# A nanobody interface on a Bacteroidales tetratricopeptide repeat protein

The surface covered by this nanobody (VHH) was mostly helical. It joined a patch of aliphatic side chains, a short loop bearing an arginine, and a more polar helix face presenting asparagine, glutamine and glutamate. It belonged to a tetratricopeptide repeat protein from Bacteroidales, of which the sequence here may be a single domain.

Target sequence: MKNIQQIKDLVSSGSADEVIRATDEWILAGSRDADMAMALYLRGNAFRQKQQWGSAMNCYLQAIEIDPDGPATEAYRNAQDILAYYHKDYYNP

Starting nanobody: EVQLVESGGGLVQAGESLRLSCAASGSIASSIILGWYRQPPGKQREGVAAIDRFDSTVYAESVKGRFAISKANAKNTVYLQMNSLRPEDTAVYYCKVIDRNGEYWGQGTQVTVSS

A model of the two together, with the target as the first chain:
């Protein structure tokens, strides 16, 4: 199982699918703690990189519910703002 | 607090199937992660399968293609369909739920696969 820093390096290299696979191991092996929340946050970042916004937001929500003081809270809010901006003309007739 | 009760374990021959159920005392709809774990004789507990609130699933490599996790939120129940069972699948199987308040485990159900 890769440690959290190794997963961060995969995100930086553009290996979104590899990040998703590595965080699968955390979902199976991990406990309810800050490392699980960080793994879910990094998984959300990988889905966002793939333009899979729904999956990204779901991962951030899971991370927030475990650790609301972690980075997923701001990431979720920022993603909401981006999606609301791009959908503004669709919902604001 | 969520209480979990597993059922469906038993003794089967290799190649046969079993379906495990995990009944929760409360709603599982808001659960973060729901999973099945197993402890083989004399070994550490290991993850088998997990499903999240959004129906995304993950599996241990040793069970991919043979086991399937599912849930029914209306019944507050998590399932593990175990096909093509092998002697090395022999273990006590545990249900786990992670929600915003904590991590909860069932008492376990024995699965024994004879050759």
């Amino acid at each position: 199982m890769k440690n959290i820093q190794q997963i961060k390096d995969l995100v930086s290299s553009g290996s979104a699918d590899e990040v998703i696979r590595a965080t699968d191991e955390w979902i199976l092996a991990g406990s309810r703690d800050a490392d699980m929340a960080m793994a879910l946050y990094l998984r959300g970042n990988a889905f966002r990189q793939k333009q899979q916004w729904g999956s990204a937001m779901n991962c951030y929500l899971q991370a927030i519910e475990i650790d609301p003081d972690g980075p997923a809270t701001e990431a979720y809010r920022n993603a909401q703002d981006i999606l609301a901006y791009y959908h503004k003309d669709y919902y604001n007739p | 607090e969520v209480q979990l009760v597993e059922s469906g374990g038993g003794l089967v021959q290799a190649g046969e199937s079993l379906r495990l159920s995990c009944a929760a005392s409360g709603s599982i709809a808001s659960s973060i992660i729901l999973g099945w774990y197993r402890q083989p004789p004399g070994k550490q507990r290991e993850g088998v399968a997990a499903i999240d609130r959004f129906d995304s699933t993950v599996y241990a490599e040793s069970v991919k293609g043979r086991f399937a996790i599912s849930k029914a939120n209306a019944k507050n129940t998590v399932y593990l369909q175990m096909n093509s069972l092998r002697p090395e699948d022999t273990a006590v199987y545990y249900c786990k739920v992670i929600d915003r308040n904590g991590e909860y485990w069932g008492q376990g159900t024995q699965v024994t696969v004879s050759s």

All structures were predicted, and each outcome came from comparing computed interfaces rather than from measurement. Residues are numbered sequentially along each chain, not by an antibody scheme. Every round altered the parent, meaning the best design up to that point, and every change was made in the binder.

## The polar helix face and the arginine loop

Round 1 changed arginine 53 to tyrosine in CDR2, where the arginine had formed a salt bridge with target Glu65. Swapping in tyrosine left a weaker predicted binder. The new ring only grazed target Gln62, and the binder also lost Ile33's packing on target Met36 and Glu103's hydrogen bond to the target Arg32 backbone. A neutral ring probably could not replace a long, charged side chain beside a glutamate.

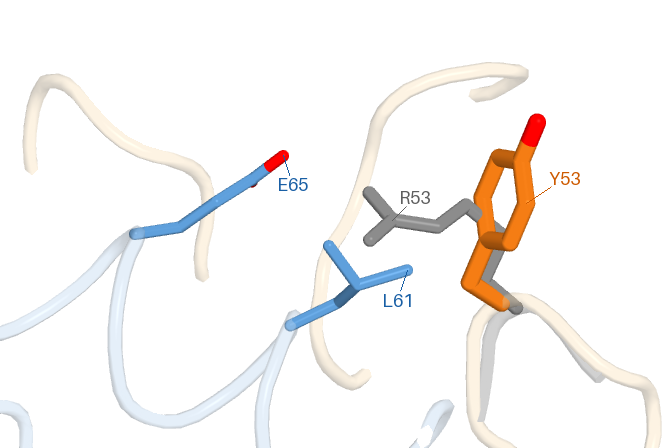
Arginine 53 to tyrosine near target Leu61 and Glu65, with the old side chain gray, the new one orange and target residues blue. Here and below, any dashes link polar atoms that lie close in one sampled model; the discussion ignores those that don't recur across predictions.

Round 2 changed isoleucine 98 to tryptophan, at a CDR3 position that had rested against target Arg32. In the model, this binder underperformed the parent by a wide margin. The tryptophan kept that contact and reached target Met36 and Ile66, but the same contacts of binder Ile33 and Glu103 disappeared as in round 1. The bulky indole may have gained its reach by displacing its neighbors.

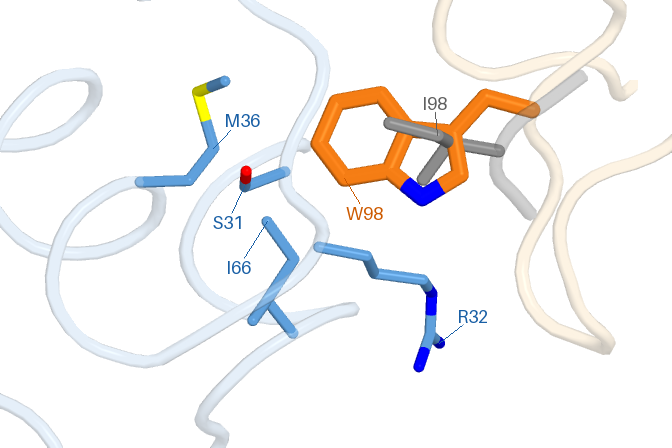
Isoleucine 98 to tryptophan, with target Arg32, Met36 and Ile66.

Round 3 paired aspartate 52 to serine with phenylalanine 54 to glutamine. In CDR2, the aspartate had packed and hydrogen-bonded against target Gln62, while the phenylalanine lay on target Asn58. With both changes, the modelled complex seemed more loosely bound. Ser52 hardly reached Gln62, although Gln54 made its own hydrogen bond there and stayed on Asn58. Binder Val58 also slipped off target Ile27. The replacement bond apparently did not make up for the lost packing, but neither change could be blamed alone.

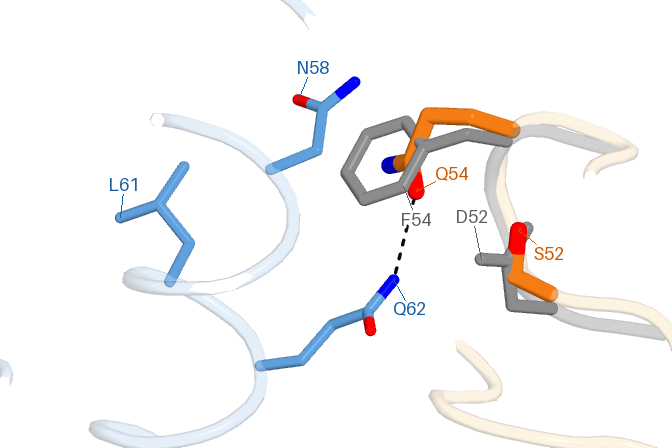
Aspartate 52 to serine and phenylalanine 54 to glutamine, with target Asn58, Leu61 and Gln62.

## Binder position 32, the CDR3 turn and the aliphatic patch

Round 4 combined isoleucine 32 to lysine with glycine 102 to alanine. The CDR1 isoleucine had nestled against target Gln62, Glu65 and Ile66, whereas the CDR3 glycine only brushed target Arg32. This variant was predicted to bind far less tightly than the parent. It could not be placed reliably on the target, so no new contacts could be read. Either a charge at a packing position or a methyl group in a tight turn might have been responsible.

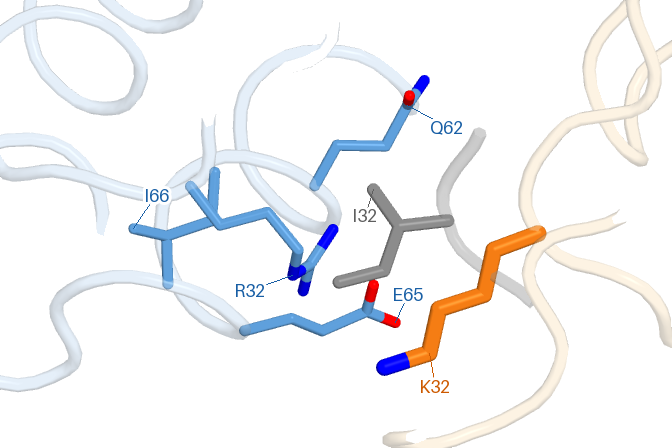
Isoleucine 32 to lysine, with target Arg32, Gln62, Glu65 and Ile66.

Round 5 changed isoleucine 32 to serine alone, again replacing the side chain that lay on target Gln62, Glu65 and Ile66. Versus the parent, the serine variant was computed to be much the weaker binder. Its position on the target was uncertain too. This single change suggested that the isoleucine's nonpolar bulk helped seat the nanobody, a job for which serine was too small and polar.

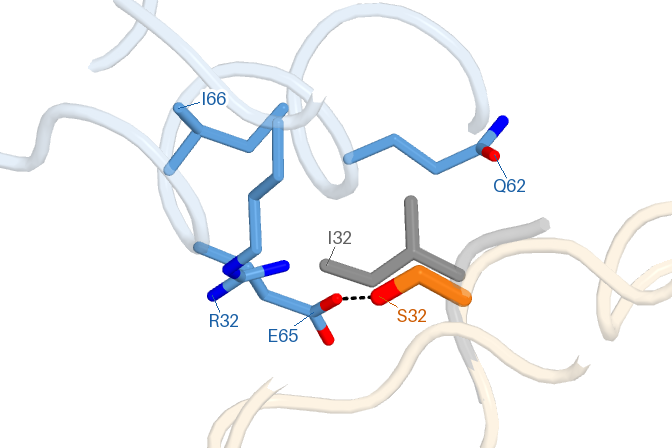
Isoleucine 32 to serine, with target Arg32, Gln62, Glu65 and Ile66.

Round 6 changed glycine 102 to proline, where the binder had made only glancing contact with target Arg32. Introducing proline left a far weaker predicted binder, with no dependable docking arrangement. So faint a contact could hardly explain that. Glycine permits backbone angles that proline forbids, and CDR3 may have needed that freedom to present the neighboring residues.

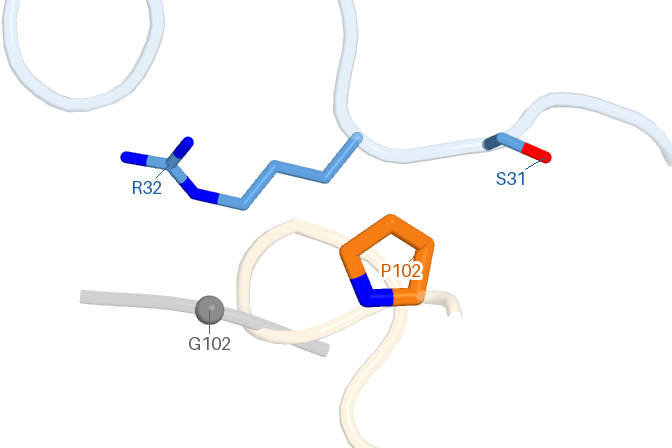
Glycine 102 to proline, laid onto the parent's pose beside target Ser31 and Arg32.

Round 7 brought together valine 58 to tyrosine and glutamate 103 to arginine. The CDR2 valine had sat against target Asp24, Ile27 and Leu28, and the CDR3 glutamate had hydrogen-bonded to the target Arg32 backbone. When assessed, the binder fell far below the parent in predicted strength, and the model settled on no trustworthy complex. Tyrosine could have crowded the valine's site, or arginine could have repelled Arg32; the round did not separate these possibilities.

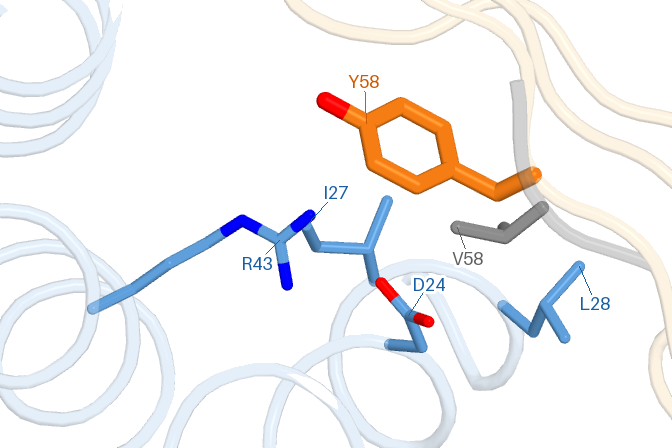
Valine 58 to tyrosine, with target Asp24, Ile27, Leu28 and Arg43.

Round 8 changed isoleucine 32 to glutamine and lysine 96 to glutamate. The isoleucine had packed along target Gln62, Glu65 and Ile66, and the CDR3 lysine had donated a hydrogen bond to the target Gly30 backbone. With this pair, the predicted complex seemed far looser, and its geometry was unreliable. Glutamate cannot donate that bond, and glutamine made a nonpolar contact polar, so either change was a plausible cause.

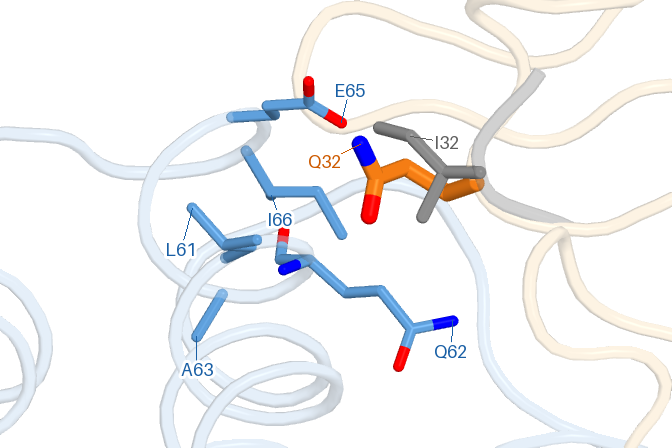
Isoleucine 32 to glutamine, laid onto the parent's pose near target Gln62, Glu65 and Ile66.

Round 9 joined isoleucine 32 to histidine with phenylalanine 54 to glutamine, altering the binder's packing on target Gln62, Glu65 and Ile66 and on target Asn58, respectively. The variant was expected to bind much less tightly than the parent. Again, no convincing placement emerged. Gln54 had still allowed a defined complex in round 3, which cast suspicion on the histidine without isolating it.

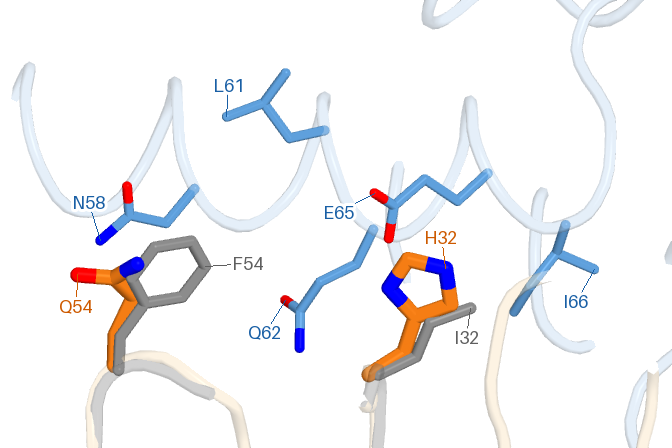
Isoleucine 32 to histidine and phenylalanine 54 to glutamine, laid onto the parent's pose near target Asn58, Gln62, Glu65 and Ile66.

## The CDR3 tip and the patch around target Met36

Round 10 changed asparagine 101 to arginine, at a CDR3 position that had just skimmed target Arg32. Versus the parent, the arginine variant was probably the stronger binder, by prediction, and it became the new parent. Arg101 itself still made little contact, but binder Ile98 now also packed against target Gly30. The loop may have settled differently, though the contacts did not really explain the gain.

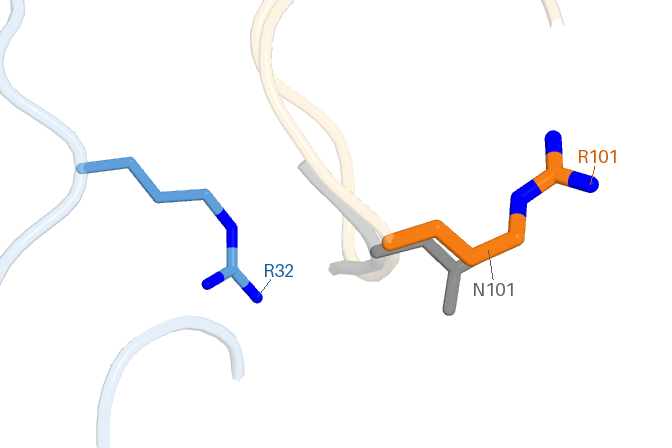
Asparagine 101 to arginine, beside target Arg32.

Round 11 changed isoleucine 33 to phenylalanine in CDR1. In this parent, the isoleucine only lightly touched target Ile27, Met36 and Gln62. Swapping in phenylalanine gave a stronger predicted binder, and the change was carried forward. The ring packed against those residues and reached target Leu40, probably filling a largely hydrophobic space that isoleucine had left partly empty. The gain came despite the loss of binder Ile32's backbone hydrogen bond to target Gln62 and binder Arg100's salt bridge with target Glu65.

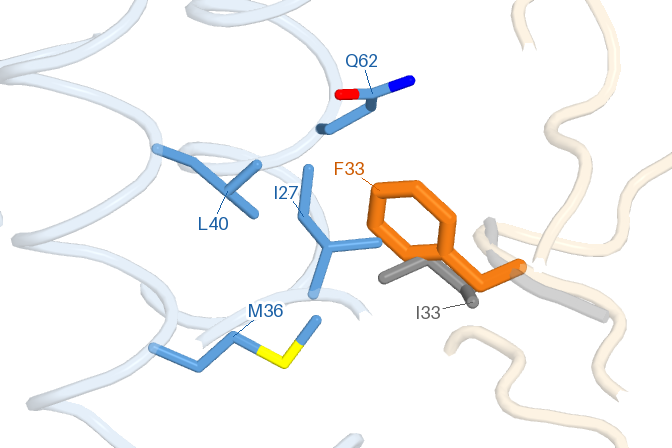
Isoleucine 33 to phenylalanine, with target Ile27, Met36, Leu40 and Gln62.

## CDR2 and the margins of the interface

Round 12 changed arginine 53 to phenylalanine, at the position that still formed a salt bridge with target Glu65. The modelled binder greatly underperformed the parent. Phe53 found no lasting contact, and although binder Arg100 regained its salt bridge to Glu65, that did not compensate. As with tyrosine, an aromatic ring seemed poorly suited to this polar spot.

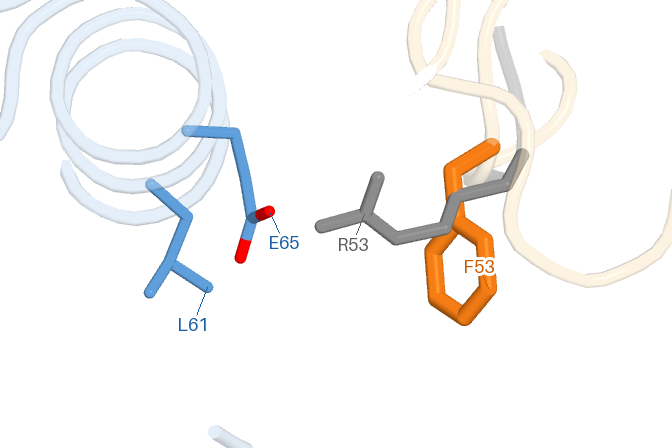
Arginine 53 to phenylalanine, with target Leu61 and Glu65.

Round 13 combined arginine 53 to tyrosine with phenylalanine 54 to valine. The arginine had paired with target Glu65, and the phenylalanine now lay across target Asn58 and Gln62. With these changes, the computed complex seemed more loosely bound. Tyr53 merely brushed target Asn58, Leu61, Gln62 and Glu65, while Val54 scarcely reached Asn58. Tyrosine alone had already been unfavorable in an earlier parent, so the valine's share was unclear.

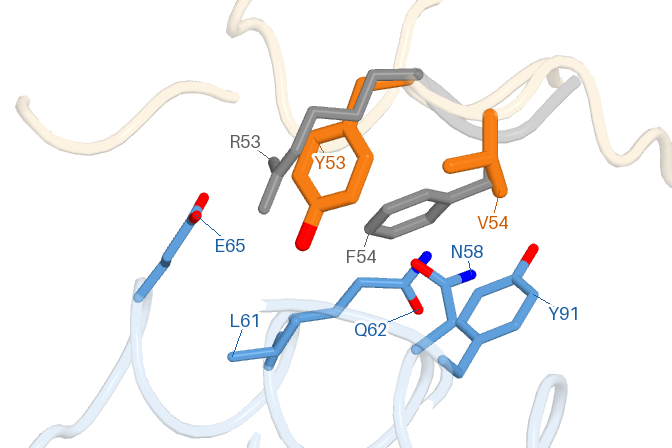
Arginine 53 to tyrosine and phenylalanine 54 to valine, with target Asn58, Leu61, Gln62 and Glu65.

Round 14 changed serine 31 to alanine, at a CDR1 position with no consistent target contact. The variant was predicted to bind about as tightly as the parent, which was retained. Alanine likewise stayed clear of the target, suggesting that the hydroxyl had contributed little.

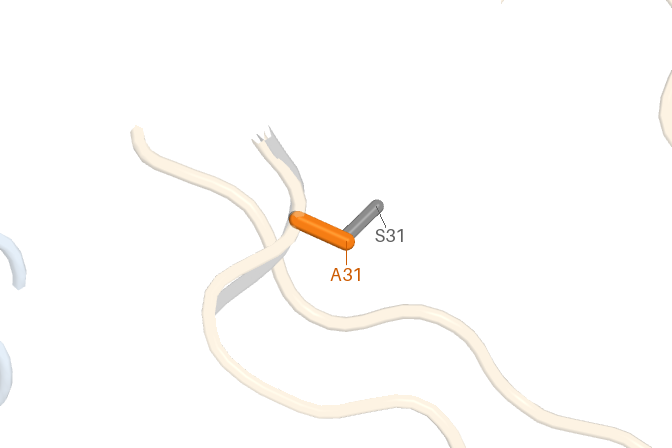
Serine 31 to alanine in the binder, with no target residue close enough to be drawn.

Round 15 changed threonine 57 to proline in CDR2, another position without a persistent contact. Versus the parent, this was an equally good binder in the model, and it was not adopted. Proline made no steady contact either. The backbone here apparently tolerated a restriction that position 102 had not.

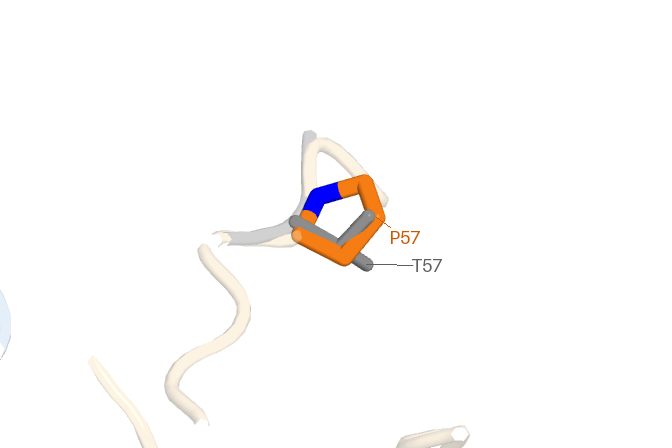
Threonine 57 to proline, with no target residue near enough to be shown.

## Around target Arg32, Gln62 and Ile27

Round 16 changed aspartate 99 to lysine and glutamate 103 to aspartate, both in CDR3. Asp99 had hydrogen-bonded to target Arg32 through its own backbone, and Glu103 had bonded to that arginine's backbone. Making both changes left a stronger predicted binder, which became the parent. Lys99 only grazed Arg32, but Asp103 formed a salt bridge with it, perhaps because the shorter acid placed its charge better.

Contacts shifted farther away as well. Binder Arg53 gained hydrogen bonds to target Gln62 and the Leu61 backbone, and binder Ile32 recovered its backbone bond to Gln62. Meanwhile, Gln62 lost its packing with binder Ile32 and Phe33 and its hydrogen bond with binder Asp52. The credit belonged to the pair, since neither change was tried alone.

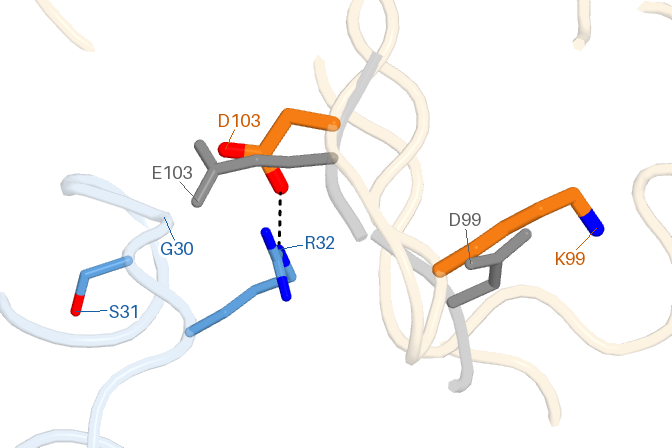
Aspartate 99 to lysine and glutamate 103 to aspartate, with target Gly30, Ser31 and Arg32.

Round 17 changed arginine 53 to threonine, where the arginine now hydrogen-bonded to target Gln62 and the Leu61 backbone. On assessment, the binder underperformed the parent in predicted strength. Threonine held no stable contact. Binder Ile32, Phe33 and Asp52 returned to their earlier contacts with Gln62, but Ile32 lost its backbone bond there and its packing on target Ile66, and binder Phe54 left Leu61. Like the aromatic replacements, threonine probably lacked arginine's combination of reach, flexibility and polar groups.

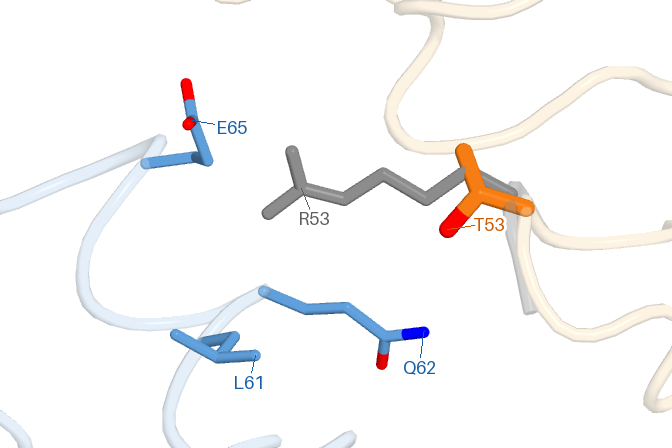
Arginine 53 to threonine, with target Leu61, Gln62 and Glu65.

Round 18 paired isoleucine 32 to proline with valine 58 to phenylalanine. The isoleucine had packed on target Glu65 and Ile66 and made a backbone hydrogen bond to Gln62, while the valine lay against target Asp24, Ile27 and Leu28. With both changes, the modelled complex seemed far more loosely bound, and the binder could not be positioned with confidence. Proline might have distorted CDR1, or phenylalanine might have overfilled the valine's site.

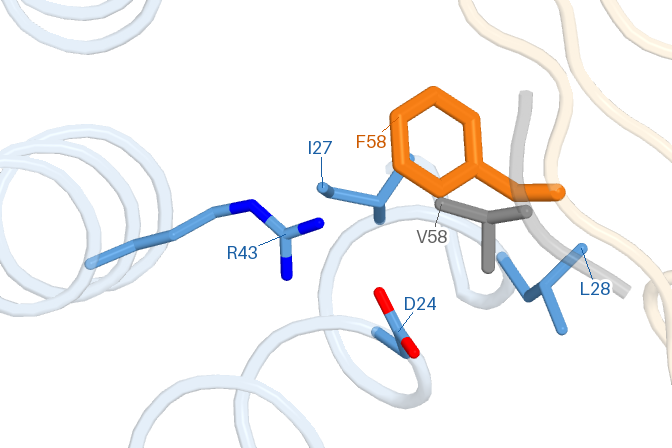
Valine 58 to phenylalanine, with target Asp24, Ile27, Leu28 and Arg43.

## The resulting complex

The best design was the one from round 16. It carried isoleucine 33 to phenylalanine, aspartate 99 to lysine, asparagine 101 to arginine and glutamate 103 to aspartate. Its predicted binding was far better than that of the starting nanobody, and its interface was modelled with confidence.

Final nanobody: EVQLVESGGGLVQAGESLRLSCAASGSIASSIFLGWYRQPPGKQREGVAAIDRFDSTVYAESVKGRFAISKANAKNTVYLQMNSLRPEDTAVYYCKVIKRRGDYWGQGTQVTVSS

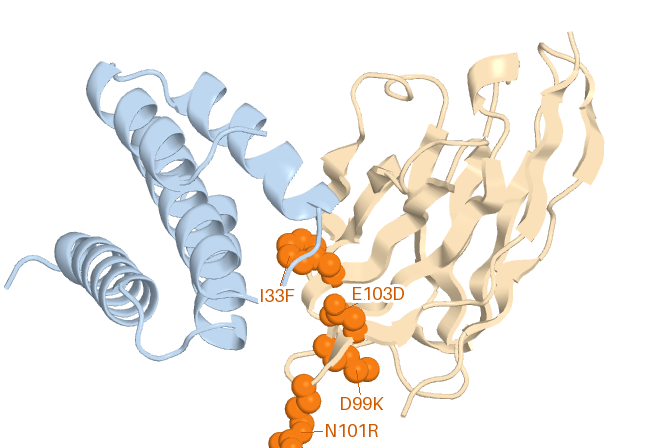
The whole final complex, with the target pale blue, the binder pale orange and side chains that differ from the start as orange spheres.

## What this target wants from a binder

On the aliphatic patch, the predictions favored an aromatic ring at binder position 33, covering target Ile27, Met36 and Leu40. Beside it, the binder kept a compact Val58 against target Asp24, Ile27 and Leu28, and framework Tyr37 hydrogen-bonded to the Leu28 backbone.

On the polar helix, they favored isoleucine at binder position 32 against target Glu65 and Ile66, and a long hydrogen-bond donor, arginine, at position 53. Binder Phe54 lay across target Asn58, Leu61 and Gln62, though it was never changed alone.

At the target loop, the preferred design placed binder Lys96 at the Gly30 backbone, a modestly sized Ile98 against Gly30 and Arg32, and the Arg100 backbone on Arg32. It also set a short acid at position 103 opposite that arginine, a change tested only together with Lys99. Arginine was favored at position 101 for reasons that remained unclear.

The predictions argued against aromatic or short residues at binder position 53, tryptophan at 98, proline at 102 and serine at 32; every other replacement of Ile32 also fared badly, though always in a pair. Aromatics at 58 and charge reversals at 96 or 103 were suspect on similarly paired evidence. The changes tried at binder positions 31 and 57 made little predicted difference.